The target was the Ecp2 effector protein domain-containing protein of Microthyrium microscopicum, possibly a single domain of it.

Target sequence: MQFFNVLSTILAAIGLAMATPLPASELVARNVTTALDDYPATCNNEKLDTGKMWLAWAHIHDHIGHPCALPAGDGTAQFAHEGGVFVSGRRWGNVNQVDCGDVAQAVWDITAGCGSRGGSKGATAGPNTIVVHVASHWV

Starting nanobody, numbered sequentially along the chain: QVQLQESGGGLVQAGGSLRLSCKASGITISDYDLTWYRQAPGKERELVALILPTGRAYTVDSVKGRFTISRDNVQNTVYLEMNNLKPEDTAVYYCNAEKYGDYENYWGQGTQVTVSS

Structure prediction before any mutation:
């Protein structure tokens, strides 16, 4: 019952918690389930402006609690564009939308883990997610 | 023509404060993402702080609690308030304006900040 209050406090300090990882027990539990079905963070080999990557993240993060949806059909979502940095979403499995907070977290993880190379990662755990791409073009 | 002009840099002792200004002309900053970058000698230019048109501001961890970005849409100016300055903050500081969802992107010429120990 107290768990929700702790998570809300941690999430509310997003800008301050950029270097703060999730608790180890939550990571272990998610790793067991997610490692079997997830789309893991995968780095590209581009040379993106990391400042523009963070700016793109900030715009998506500003929409936490709102849906980040795929277009109908086989189209990709266009989540953010800053200078030469493009944040796209592709369908993985049976999914139509995720919370924009999940997209922002994927962009954060790609930027922190891959740096200027850009990359891709599933927005949520499991086989039905939006794969978020950070690249020099819409994907 | 669009110009961004930084000012307020200079030499300051460690623990001191400076306020940088970036005055824009040829654009109205209210619709722009505004960013401060810095570049130390021999290093790549790095993001320091950003502020969105919504007013939401972010700073990198290395300056969190010491630097504050703000904007004045009436004066068409973005600011970087720098407190408790350290020698590692020594750099040329640049402002950038980019219109969200567009390729429109402008840089200032930079202002030198030097923090002596």
């Amino acid at each position: 019952m107290q768990f929700f209050n702790v998570l809300s406090t941690i999430l509310a300090a997003i800008g301050l918690a950029m270097a703060t990882p999730l608790p180890a027990s939550e990571l272990v539990a998610r790793n067991v389930t997610t490692a079997l079905d997830d789309y893991p963070a995968t780095c590209n080999n581009e040379k993106l402006d990391t400042g523009k990557m963070w700016l793109a993240w900030a715009h998506i993060h500003d929409h936490i609690g709102h849906p980040c949806a795929l277009p109908a059909g086989d189209g990709t979502a266009q989540f953010a564009h800053e200078g030469g940095v493009f944040v796209s979403g592709r369908r993985w499995g049976n999914v139509n939308q995720v919370d924009c907070g999940d997209v922002a977290q994927a962009v954060w993880d790609i930027t922190a883990g891959c740096g200027s190379r850009g990359g891709s990662k599933g927005a949520t755990a499991g086989p039905n997610t939006i794969v978020v791409h950070v690249a020099s073009h819409w994907v | 023509q669009v110009q961004l002009q930084e000012s307020g840099g200079g030499l300051v002792q460690a623990g001191g404060s400076l306020r940088l200004s970036c005055k824009a002309s040829g654009i109205t900053i209210s619709d722009y993402d505004l960013t401060w970058y810095r570049q130390a000698p021999g290093k790549e230019r790095e993001l320091v702080a950003l502020i969105l048109p919504t007013g939401r501001a972010y700073t990198v961890d290395s300056v969190k609690g010491r630097f504050t970005i703000s904007r004045d849409n009436v004066q068409n100016t973005v600011y970087l308030e720098m407190n408790n300055l350290k020698p590692e903050d020594t750099a040329v500081y640049y402002c950038n304006a980019e219109k969200y969802g567009d390729y429109e992107n402008y840089w200032g010429q930079g202002t030198q900040v030097t923090v002596s120990s």

All structures and binding outcomes here were predicted from computed models of the interface, and none was measured.

The first candidate carried L52S in CDR2 of the nanobody, where the leucine rested against A58, H59 and D62 on a target helix. Predicted binding was far weaker than for the starting design, which stayed on as the current lead. The candidate could not be placed reliably on the target. Serine is small and polar, so it probably could not cover the helix surface as leucine had.

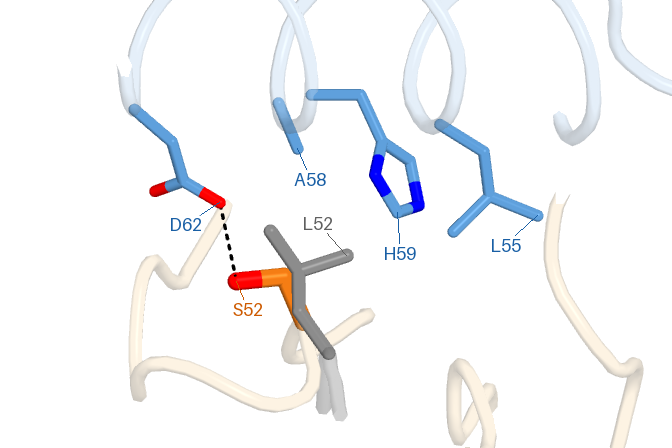
L52S beside target A58, H59 and D62, with the old side chain in gray, the new one in orange and target residues in blue. The close-ups each come from a single predicted structure, whose polar contacts are dashed; a bond that most other predictions lack is treated as absent in the text.

Next came G101Y in CDR3. The glycine formed a backbone-to-backbone hydrogen bond with H81 on a target strand. The mutation was predicted to destabilize the complex severely and was dropped. No dependable binding geometry emerged. Tyrosine may have fitted poorly in this arrangement of the loop, though the contacts did not establish why.

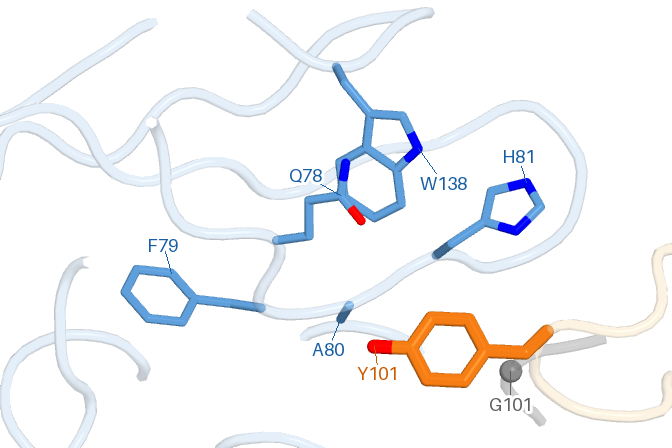
G101Y with target Q78, F79, A80, H81 and W138.

The following candidate combined P53L in CDR2 with G101A. The proline only grazed target H59, while the glycine made its backbone bond to H81. Together they were predicted to be strongly deleterious, and neither was kept. The model left the binding mode uncertain. Replacing proline or glycine changes the shapes a loop can adopt, but the loss could not be assigned to either mutation.

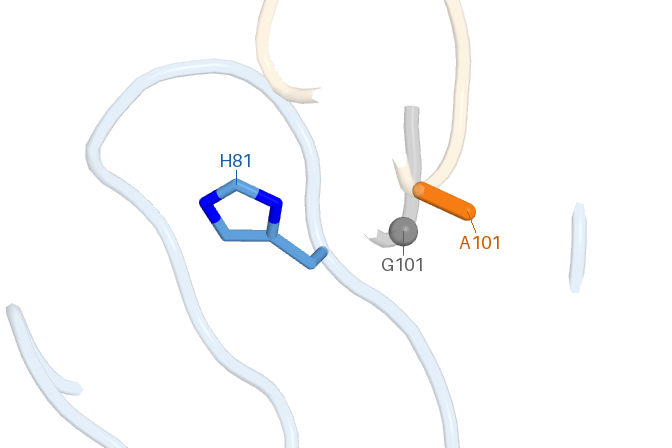
G101A next to target H81.

D33L in CDR1 was then paired with E98R in CDR3. D33 lay against target L55 and H59 and hydrogen-bonded to H59. E98 touched target K52 and E82, forming a salt bridge with K52 and a hydrogen bond to the backbone of G83. Both acidic side chains sat near the like charge of E82. The pair was predicted to impair binding greatly and was discarded, with no trustworthy complex to inspect. Leucine could not hydrogen-bond to H59, and arginine would bring a positive charge toward K52. Either might have outweighed any relief of repulsion from E82.

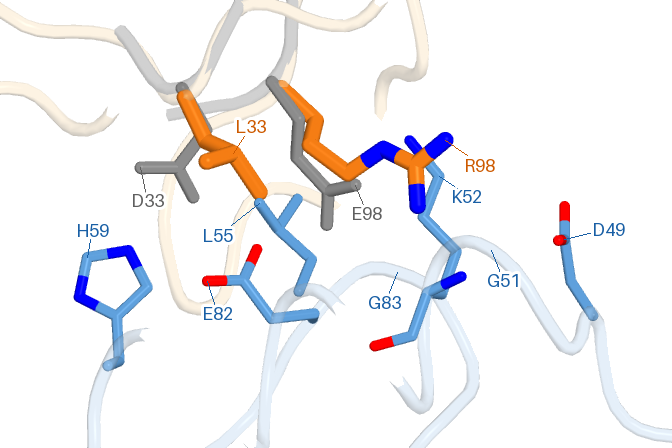
E98R and D33L overlaid on the lead's pose, with target D49, G51, K52, L55, H59, E82 and G83.

L50H altered a CDR2 leucine that nestled against target L55 and A58. Predicted binding fell sharply, so the leucine stayed. The candidate found no well-defined position on the target. Its would-be partners were nonpolar, and burying a polar imidazole against them was probably costly.

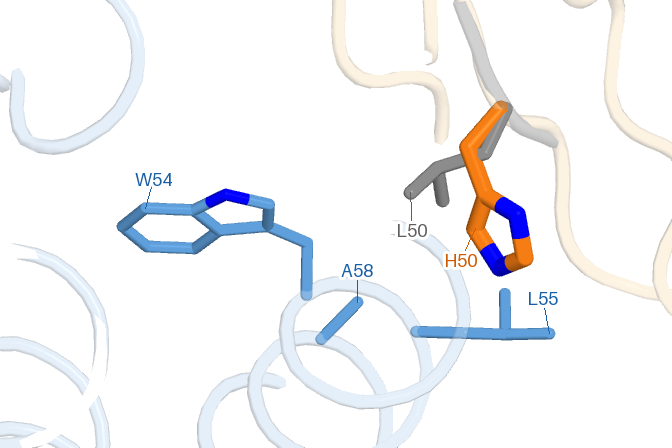
L50H overlaid on the lead's pose, with target W54, L55 and A58.

In CDR3, Y100I replaced a tyrosine that leaned on target H59 and E82 and hydrogen-bonded to the backbone of F79. This was predicted to destabilize the complex substantially, and the current lead was unchanged. The model gave no reliable arrangement of the chains. Isoleucine is nonpolar and branches close to the backbone, which may have suited this loop and its polar neighbors poorly.

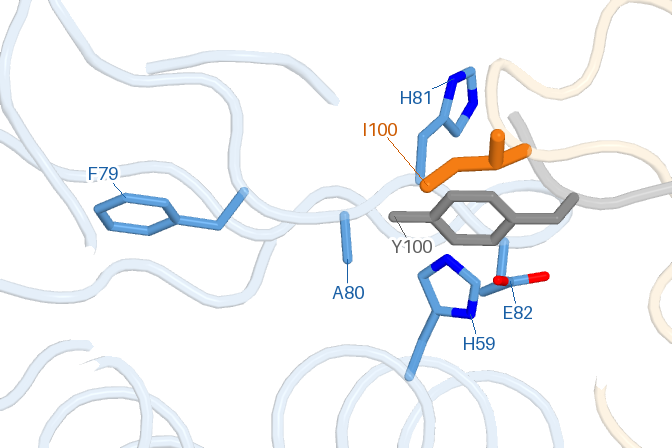
Y100I with target H59, F79, A80, H81 and E82.

Another candidate joined D33G with N105S in CDR3. D33 supplied the contact with target L55 and the hydrogen bond to H59, whereas N105 merely brushed K52. The combination was predicted to be highly deleterious and was set aside. Its placement was unresolved. Removing the side chain at 33 seemed the likelier cause, although N105S was never tested alone.

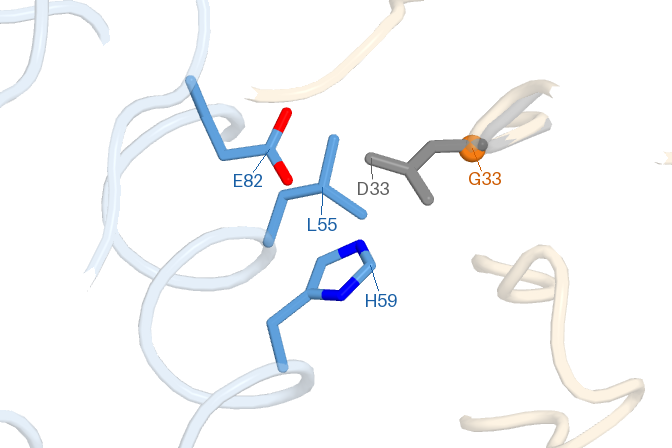
D33G overlaid on the lead's pose, with target L55, H59 and E82.

N96I changed a CDR3 asparagine that hydrogen-bonded to target K52. Much weaker binding was predicted, and N96 was retained. No credible complex was obtained. Isoleucine cannot accept a hydrogen bond through its side chain, so it may have left the lysine's charged tip beside a greasy surface.

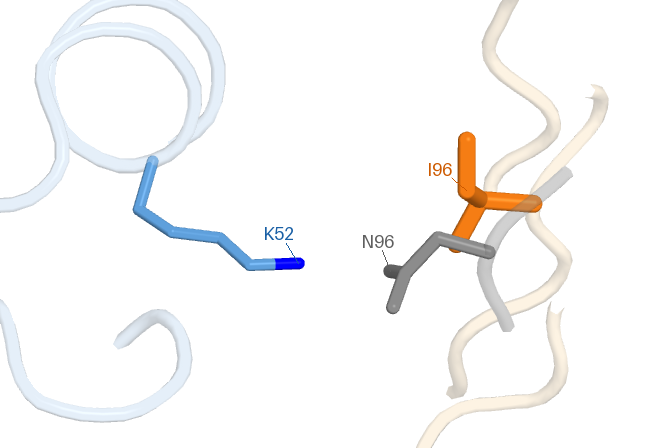
N96I next to target K52.

D33S followed, changing only the aspartate that touched target L55, bonded to H59 and lay close to E82. The mutation was predicted to impair binding and was not adopted. Serine kept the L55 contact and the hydrogen bond but no longer lay snugly against H59. The nanobody also shifted: E98 lost its close fit with target K52, Y100 its fit with E82, and G101 its backbone bond to H81. Aspartate apparently helped seat the whole binder, despite the nearby negative charge.

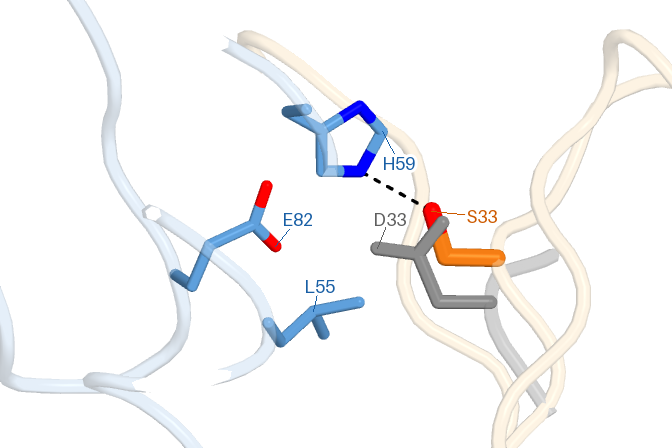
D33S with target L55, H59 and E82.

Y58F removed the hydroxyl from a CDR2 tyrosine that lay against target W57 and A58 and hydrogen-bonded to H61. Predicted binding was stronger, and this candidate became the current lead. The nanobody moved, and F58 settled among target W54, W57 and W108. Binder R56 now hydrogen-bonded to H61, and framework Y37 to D49. In exchange, L52 lost contact with target D62, Y103 left F86, and the backbone bond from G101 to H81 disappeared. Freed of its hydroxyl, the ring probably fitted the tryptophan cluster better, while R56 took over its polar role.

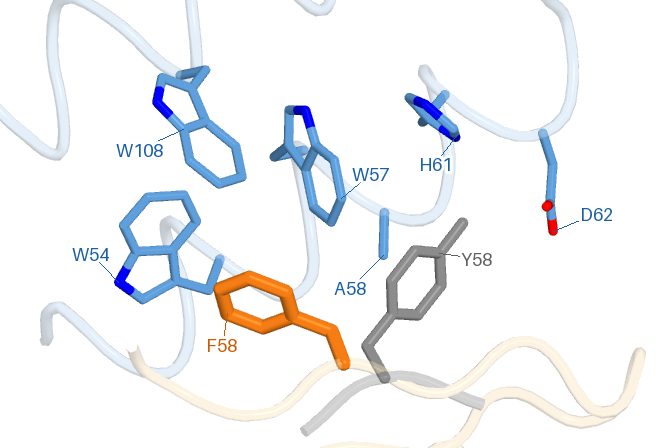
Y58F with target W54, W57, A58, H61, D62 and W108.

On this background, E98H replaced the glutamate that still formed a salt bridge with target K52 and bonded to the G83 backbone, near E82. The change was predicted to be severely deleterious and was rejected. The binding geometry was too uncertain to read. A rigid imidazole may have been unable to reach the polar partners available to a longer, flexible side chain.

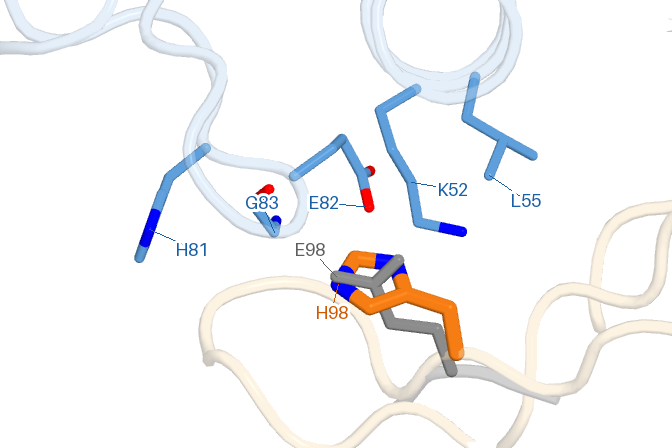
E98H with target K52, L55, H81, E82 and G83.

E98L was tried at the same position, where the glutamate engaged target K52 and G83. The model predicted a large destabilization of the complex, so the current lead kept E98. Again no convincing placement was found. Leucine offers no side-chain hydrogen bonds, a likely handicap between the charges of K52 and E82.

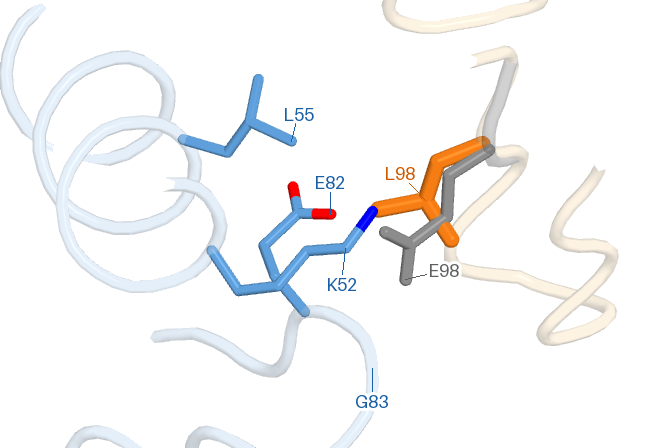
E98L overlaid on the lead's pose, with target K52, L55, E82 and G83.

Y103R concerned a CDR3 tyrosine that, in the current lead, hydrogen-bonded to target H81 and rested against H81 and G83. It was predicted to be roughly neutral and was not carried forward. The arginine made no persistent contact with the target. This suggested that the tyrosine's contacts contributed little overall: a residue can touch the target without doing much to hold it.

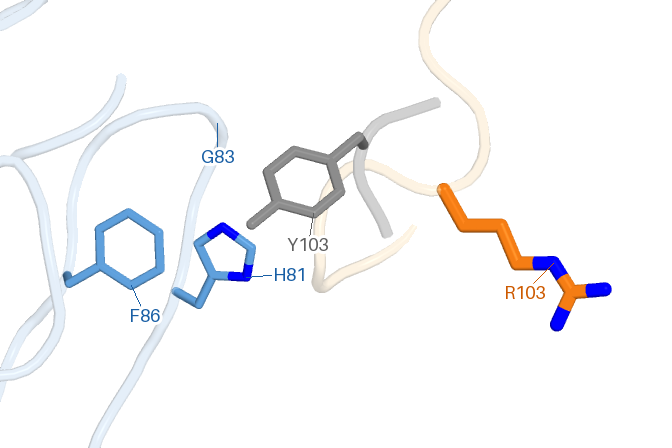
Y103R with target H81, G83 and F86.

E98Q and Y100D were then introduced together. E98 had its salt bridge to target K52 and its bond to G83, close to E82, while Y100 lay against H59 and E82. The pair was predicted to improve binding, and both joined Y58F in the current lead. Q98 hydrogen-bonded to both K52 and E82, whereas D100 had no lasting target contact. Binder T54 drew closer to target D62, while the bonds from Y37 to D49 and from N96 to K52 were lost. Glutamine has glutamate's reach but is neutral, and can both accept and donate hydrogen bonds. It plausibly turned repulsion from E82 into attraction, although neither mutation was tested alone and the credit belonged to the pair.

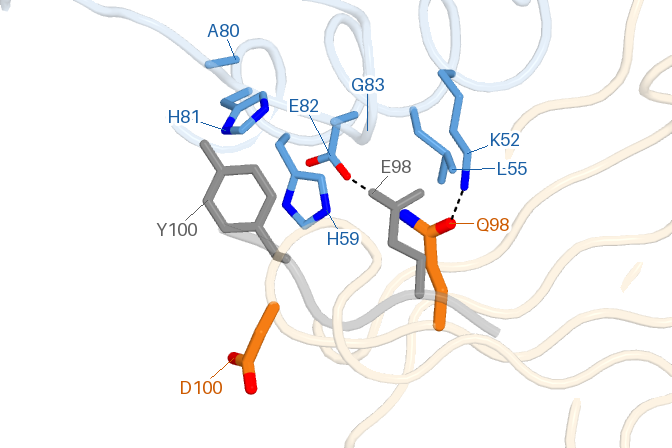
E98Q and Y100D with target K52, L55, H59, A80, H81, E82 and G83.

G101H changed a glycine that by now only skimmed target H81, E82 and G83. The mutation was predicted to stabilize the complex and entered the current lead. H101 lay against H81, hydrogen-bonded to its backbone and made a backbone-to-backbone bond with G83. Binder Q98 also gained contact with target L55. Histidine probably fastened a loosely engaged part of the loop to the target strand. Tyrosine and alanine had been tried in the starting background, alanine alongside P53L, so the contrast could reflect the altered surroundings as much as the side chain.

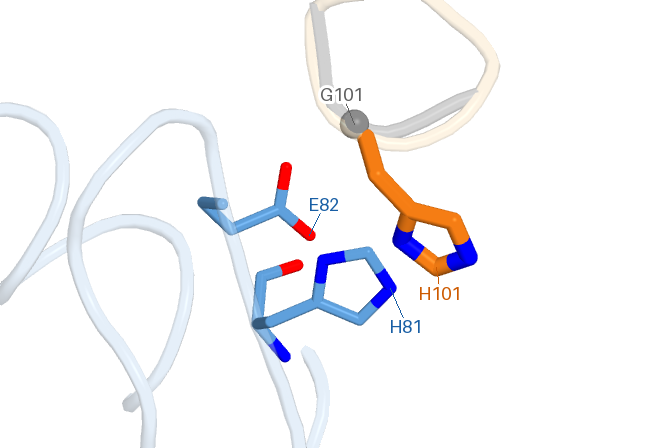
G101H with target H81 and E82.

The best design carried Y58F, E98Q, Y100D and G101H. Its interface was modelled with confidence, and its predicted binding was far stronger than that of the starting nanobody.

Final sequence: QVQLQESGGGLVQAGGSLRLSCKASGITISDYDLTWYRQAPGKERELVALILPTGRAFTVDSVKGRFTISRDNVQNTVYLEMNNLKPEDTAVYYCNAQKDHDYENYWGQGTQVTVSS

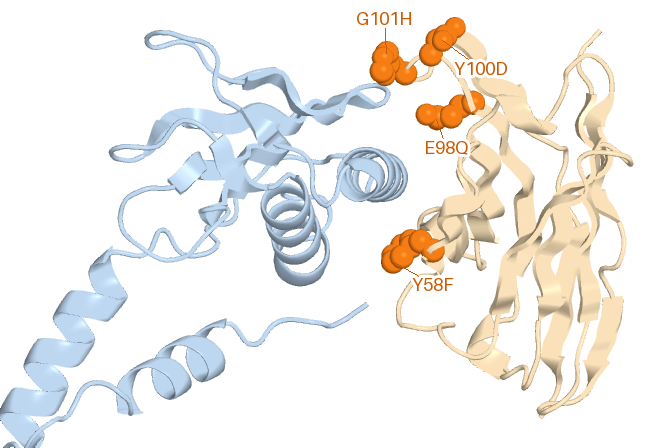
The whole final complex, with the target in pale blue, the binder in pale orange and the side chains that differ from the start as orange spheres.

Overall, the predictions favored nonpolar cover for the target's helical face: leucines at binder positions 50 and 52 over W54, L55, A58 and H59, and phenylalanine at 58 among W54, W57 and W108. Framework Y37 and L47 extended that cover toward G51. Polar contacts bordered it, with binder D33 bonding to target H59, T54 to D62, and R56 to H61 and D62.

In CDR3, the predictions favored a neutral glutamine at 98 between target K52 and E82, accompanied by aspartate at 100, and histidine at 101 against H81 and G83. Binder D102 supplied a salt bridge to K52 in the final model, and position 103 tolerated arginine. They argued against polar replacements for the leucines at 50 and 52, shrinking D33, isoleucine at 96 or 100, leucine or histidine at 98, and, at least in the starting background, tyrosine at 101.